# Side-chain choices in a minibinder for a bacterial HTH domain-containing protein

The target is an HTH domain-containing protein from bacteria.

Target sequence: MRATPIGGESAINASERRREIIEILFSRTEKVKINDLVVRFGTCRRTIRYDVEILSLTYQIGSTPGRHGGIYIDSPIHSQPRYLTPEEAAALLHMLSYIQEEDKTYLKSILRDLARIDRL

Starting binder sequence: SNMPEKAARVLKNLRIAIKAYKSGKISRAQYQREVRKLKREINRLIRGTRRDVRRGKMSRKDARAIIAFLKILFAALNQ

Predicted complex (target, then binder):
């Protein structure tokens, strides 16, 4: 189901909406109901479910069914997104020429573990 | 400036320390001493990198890259 063309929705693109969704999930320790996002963004459940599906490609998003269920960041710490900032990405690219191959493999495991440790 | 090479050496020494610990070649206490040494080195390199920028020896862009890399390693050491 497509969102009705309302001036506010056309002014808030899907990328901005998805950024706000992820910020909400990072700001809360409680699960977030899909209907709360539907109401907040003035759109339909299908649009919100699609946004969550897209975000799940890049964030560990869990879900729990039922009345006390919802979606959440599957991380114990709600302090940082898992993606590198552009500055962090540039830092890694800059440093790659100074790093031996076995150390590069270890660096990748560090980055993966940091995402998991943010669960606290 | 040799700051990028020094920063890369921290990553190497962290990998070596973790490998030695997981293989049983060093004790937990020895590993924790290596972690503290690496944290001190990271802090020293951040200060040195900032100093190099103030003295015109390094661009702000390069310094931001080195410091961001070192902060990633520091976060790994706090686990």
């Amino acid at each position: 189901m497509r969102a009705t063309p309302i001036g506010g929705e056309s002014a808030i693109n899907a990328s901005e909406r998805r950024r706000e969704i992820i910020e909400i999930l990072f700001s809360r320790t409680e699960k977030v109901k899909i209907n709360d996002l539907v109401v907040r963004f003035g759109t339909c459940r299908r649009t919100i479910r699609y946004d969550v599906e897209i975000l799940s490609l890049t964030y560990q998003i869990g879900s729990t069914p039922g009345r006390h269920g919802g979606i959440y960041i599957d991380s114990p710490i709600h302090s940082q997104p898992r993606y590198l900032t552009p500055e962090e990405a540039a830092a890694l690219l800059h440093m790659l020429s100074y790093i031996q191959e076995e150390d590069k493999t270890y660096l990748k495991s560090i980055l993966r573990d940091l995402a998991r440790i943010d669960r606290l | 400036s040799n700051m990028p090479e020094k920063a890369a050496r921290v990553l190497k020494n962290l990998r070596i320390a973790i490998k030695a610990y997981k293989s049983g070649k060093i004790s937990r206490a020895q590993y924790q001493r290596e972690v503290r040494k690496l944290k001190r080195e990271i802090n020293r390199l951040i200060r040195g990198t900032r100093r190099d920028v103030r003295r015109g020896k390094m661009s702000r862009k390069d310094a931001r890259a080195i410091i961001a890399f070192l902060k990633i390693l520091f976060a790994a050491l706090n686990q």

All structures and binding outcomes described here are computed predictions, not measurements.

## The end of binder helix 3

The first design makes the change Ala75Phe in the binder, where alanine rests against target Leu114. Under this change, predicted affinity moves downward. The phenylalanine keeps that contact and reaches target Arg82, but the binder shifts on the target, suggesting that the ring fits only at the expense of the original arrangement. The starting design remains the running best.

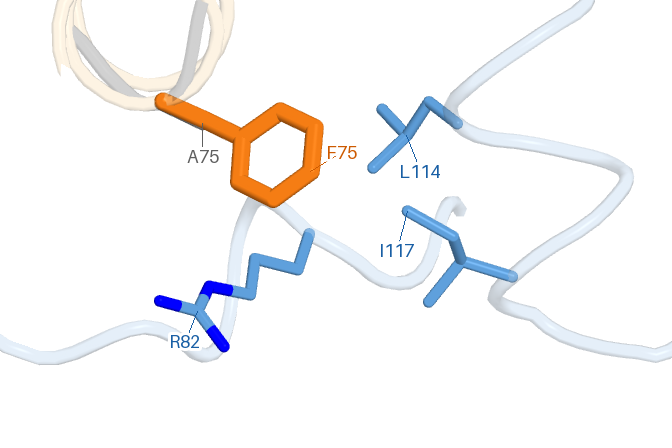
Ala75Phe beside target Arg82, Leu114 and Ile117, with the old side chain in gray, the new one in orange and target residues in blue. In every panel, a dashed line is a polar contact in that particular model; some don't hold up in repeat predictions, and the text doesn't count them.

## Along binder helix 1

Binder Ala7 grazes target Met95, while binder Ala8 lies against target Tyr98. For Ala7Val and Ala8Thr together, the predicted outcome is a loss of affinity. No reliable pose emerges to show new contacts. Both replacements branch close to the backbone, which may strain the helix or crowd the target, but their effects cannot be separated.

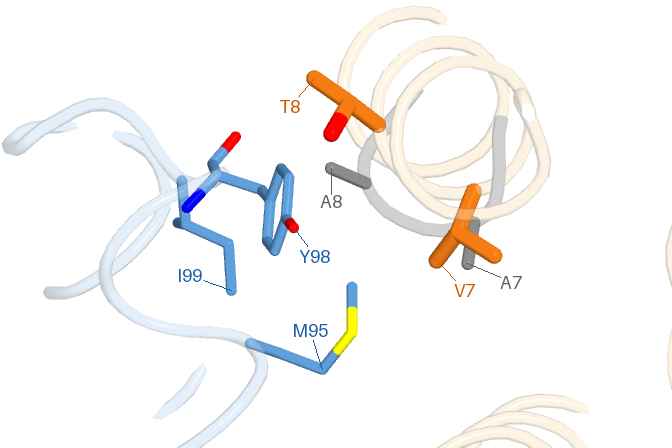
Ala7Val and Ala8Thr near target Met95, Tyr98 and Ile99.

Pro4Val replaces a binder proline that contacts target Met95 and Tyr98. When it is introduced, the modelled complex is weaker, and the binder's placement becomes uncertain. Proline is often comfortable at the start of a helix, and its compact ring may fit here in a way valine cannot copy.

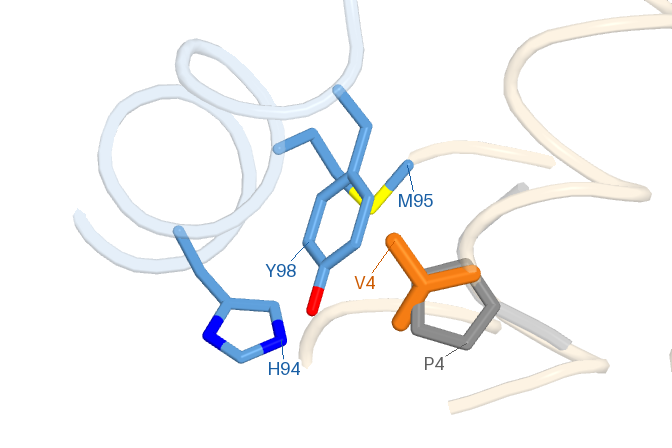
Pro4Val with target His94, Met95 and Tyr98.

Lys12Arg keeps the positive charge on a binder residue that touches target Asp103. Applied to the running best, it is predicted to be about neutral for binding. Arginine forms a salt bridge with that aspartate, but lysine probably complements the negative charge just as well, and it stays.

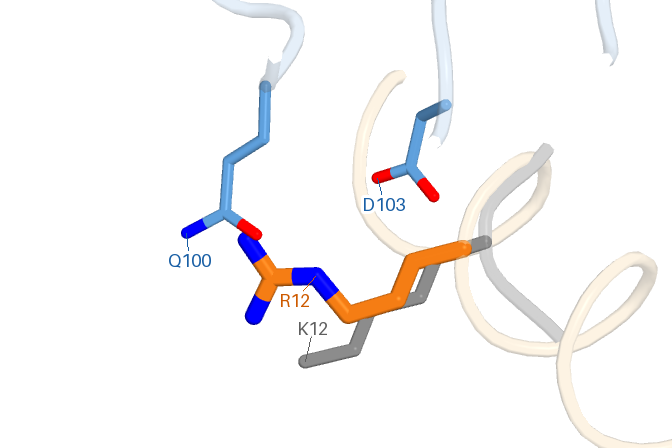
Lys12Arg with target Gln100 and Asp103.

The next design pairs Ile18Leu, at a contact with target Tyr106, with Leu73Gln on binder helix 3, where leucine only brushes target Ile110. In this variant, predicted recognition of the target is poorer, and there is no dependable pose to inspect. Since binder Leu73 hardly meets the target, a polar replacement might disturb the binder's own packing, though either change could be responsible.

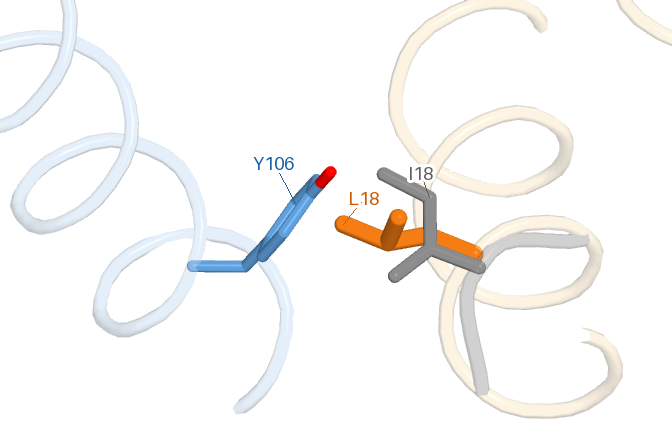
Ile18Leu beside target Tyr106.

Ala7Asp puts an acid where the binder's alanine lightly touches target Met95. With this change, computed affinity falls sharply, and the binder cannot be placed with confidence. A likely reason is the cost of stripping water from a charged group beside a nonpolar side chain. Aspartate also supports a helix much less well than alanine.

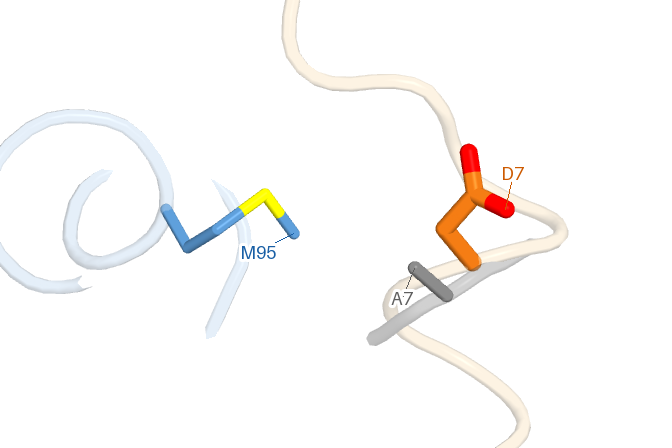
Ala7Asp beside target Met95.

Leu11Trp enlarges a binder residue nestled among target Ile99, Asp103, Tyr106 and Leu107. Under this change, predicted affinity moves far downward. No trustworthy pose results, but a site so enclosed probably lacks room for tryptophan's two fused rings.

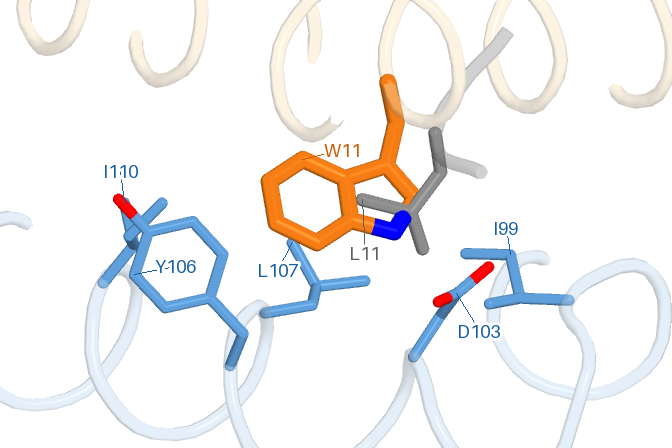
Leu11Trp among target Ile99, Asp103, Tyr106, Leu107 and Ile110.

Leu11Tyr offers the same target pocket a single ring bearing a hydroxyl. The predicted outcome is a loss of affinity, less severe than with tryptophan, and again the pose is unresolved. Together, the two designs suggest that this pocket suits leucine better than a larger, rigid aromatic group.

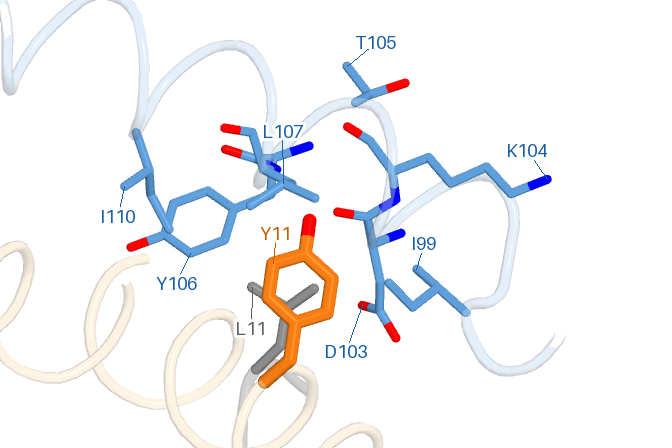
Leu11Tyr with nearby target residues, including Ile99, Asp103, Tyr106 and Leu107.

## The contact face of binder helix 3

Ala65His, still made on the starting design, replaces a binder methyl group lying against target Ala91 and His94. When it is introduced, the modelled complex is tighter. Histidine keeps both contacts and extends to target Ala90, so it plausibly covers surface that alanine leaves open. This design becomes the running best.

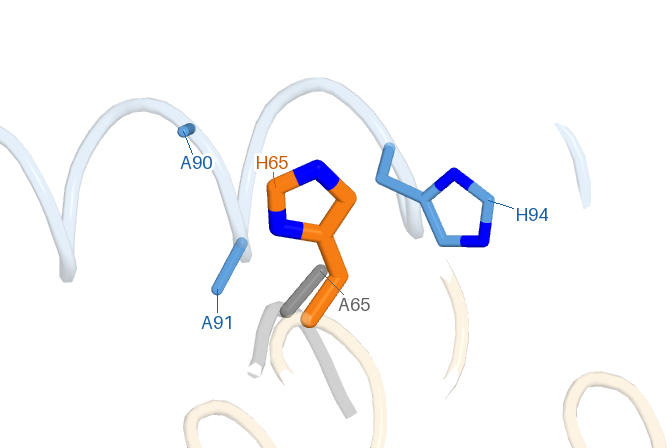
Ala65His with target Ala90, Ala91 and His94.

Ala76Ser adds a hydroxyl where the binder meets target Ile110. Applied to the running best, it leaves predicted binding about the same. Serine holds the same contact, apparently small enough to fit but with no new partner on the target. Alanine is retained.

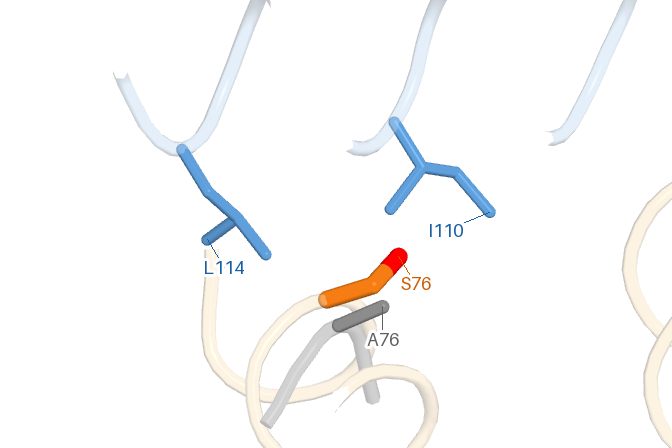
Ala76Ser near target Ile110 and Leu114.

## Around target Tyr106 and Glu87

Leu14Met alters a residue of binder helix 1 that leans on target Tyr106. In this variant, predicted recognition of the target is far better. Methionine has the same partner, so the contacts alone do not explain the size of the gain. Its flexible, sulfur-containing chain may settle more closely against the aromatic ring. Met14 joins His65 in the running best.

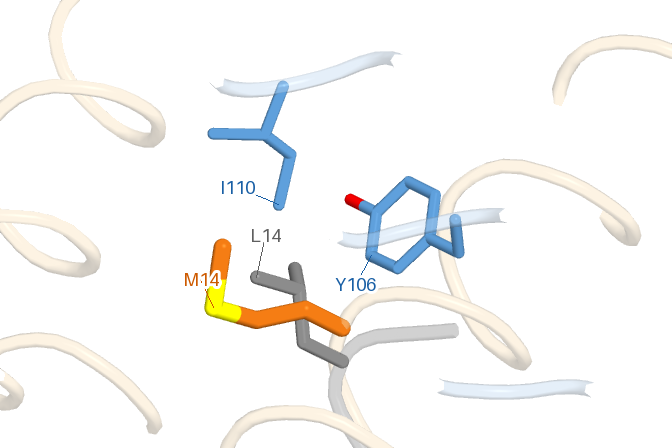
Leu14Met with target Tyr106 and Ile110.

Ala7Glu and Ala68Ser change two marginal contacts: binder Ala7 skims target Met95, and binder Ala68 skims target Glu87 and Ala91. With this pair, computed affinity falls steeply. Both new side chains remain marginal, but other contacts rearrange. Binder Met3 replaces Glu5 against target Tyr98, binder Phe69 loses target Leu107, and binder Lys12 loses the salt bridge it makes to target Asp103 in the running best. The earlier Ala7Asp result makes the acid at position 7 the likelier cause, although this design does not isolate it.

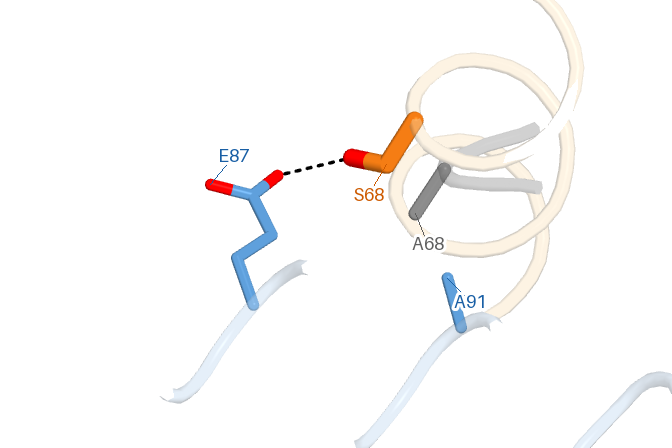
Ala68Ser near target Glu87 and Ala91.

Ile18His brings a polar ring to another binder position touching target Tyr106. Under this change, predicted affinity hardly moves. Histidine maintains the tyrosine contact, while elsewhere binder Ala75 parts from target Leu114. Position 18 seems to allow some variety, but the running best keeps isoleucine.

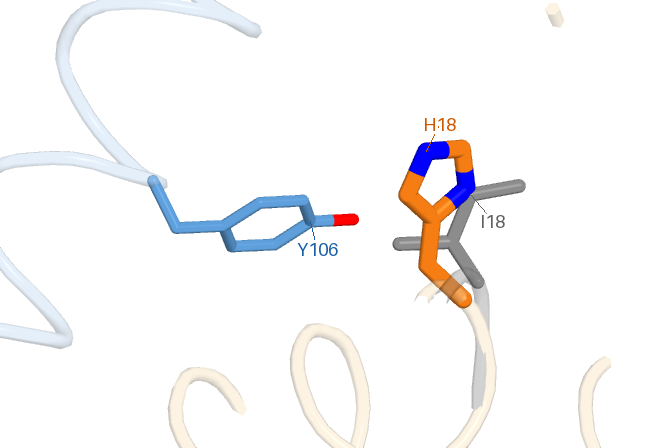
Ile18His beside target Tyr106.

The next design combines Ala68Thr and Ala75Arg. Binder Ala68 scarcely reaches target Glu87 and Ala91, and binder Ala75 sits against target Leu114. The predicted outcome is a gain of affinity. Threonine hydrogen-bonds to target Glu87 and fits against target Glu87, Glu88 and Ala91, and binder Arg64 now meets that same Glu87. Binder Arg75 only grazes target Leu114. The contacts point toward threonine, which offers both a hydroxyl and a methyl group, but neither change is tested alone. Both are carried forward.

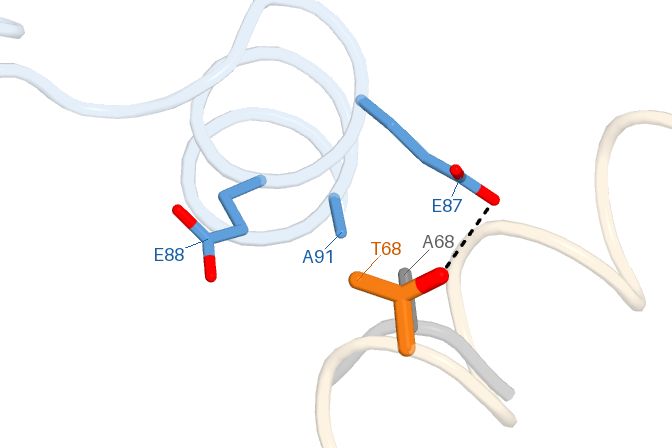
Ala68Thr with target Glu87, Glu88 and Ala91.

## The nonpolar center and its rim

Leu11Met comes paired with Arg75Asp. Binder Leu11 occupies the pocket of target Ile99, Asp103, Tyr106 and Leu107, while binder Arg75 lies at the edge of target Leu114. When the pair is introduced, the modelled complex is weaker. Both positions keep their partners, yet binder Arg15 loses close packing with target Glu102 and Asp103, and binder Phe69 loses target Leu107. Methionine may unsettle its neighbors, or the charge reversal may be costly. Neither change is kept.

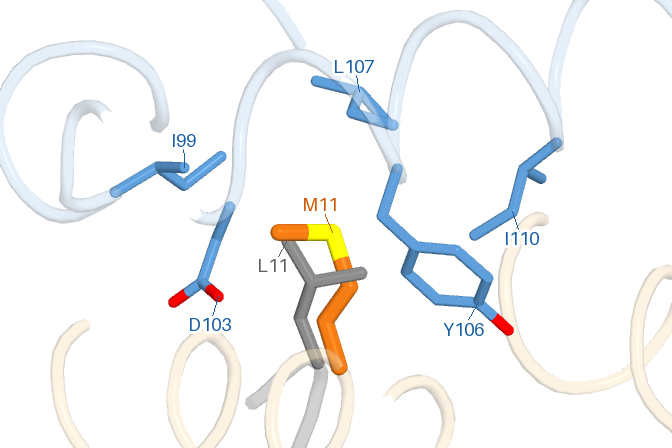
Leu11Met among target Ile99, Asp103, Tyr106, Leu107 and Ile110.

Phe69Val and Arg75Tyr replace, respectively, a binder ring spanning target Leu92, Met95, Ile99 and Leu107, and the arginine near target Leu114. Applied to the running best, they are predicted to disfavor binding strongly. Valine touches target Ala91, Leu92 and Met95 but falls short of Ile99 and Leu107, and tyrosine makes only glancing contact with target Ser27, Arg82 and Leu114. Binder His65 also loses target Ala90 and His94, and the salt bridge from binder Lys12 to target Asp103 disappears. An underfilled nonpolar center is a plausible cause, though Ala75Phe suggests that a ring at position 75 may contribute.

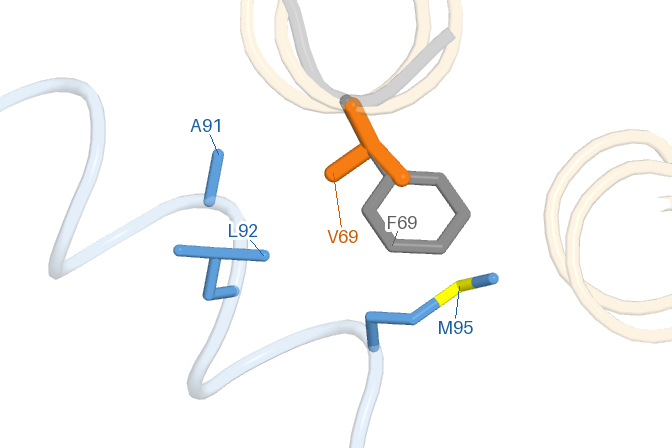
Phe69Val with target Ala91, Leu92 and Met95.

## The whole interface

The best design overall carries Leu14Met, Ala65His, Ala68Thr and Ala75Arg, and is predicted to bind far better than the start.

Final binder sequence: SNMPEKAARVLKNMRIAIKAYKSGKISRAQYQREVRKLKREINRLIRGTRRDVRRGKMSRKDARHIITFLKILFRALNQ

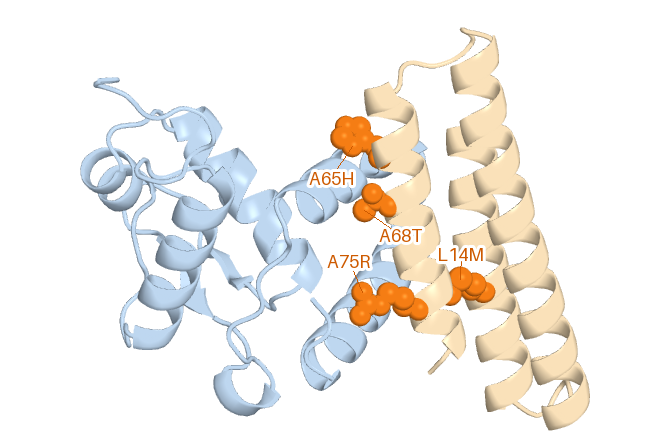
The final complex, with the target in pale blue, the binder in pale orange and side chains that differ from the start as orange spheres.

The predictions favor a nonpolar center in which binder Leu11 and Phe69 share target Ile99 and Leu107. Beside it, they favor methionine at binder position 14 against target Tyr106, with either isoleucine or histidine at 18. Positive side chains at binder positions 12 and 15 complement the target's acidic patch at Glu102 and Asp103. On helix 3, the preferred binder has histidine at 65, covering target Ala90, Ala91 and His94, and threonine at 68, hydrogen-bonded to target Glu87, the latter supported only in combination with Arg75.

Elsewhere on the binder, the predictions favor keeping proline at 4 and small residues at 7, 8 and 76. They argue against an acid at 7, bulky aromatic rings at 11 and phenylalanine at 75. On the less direct evidence of paired changes, they also discourage shrinking Phe69 or making Leu73 polar.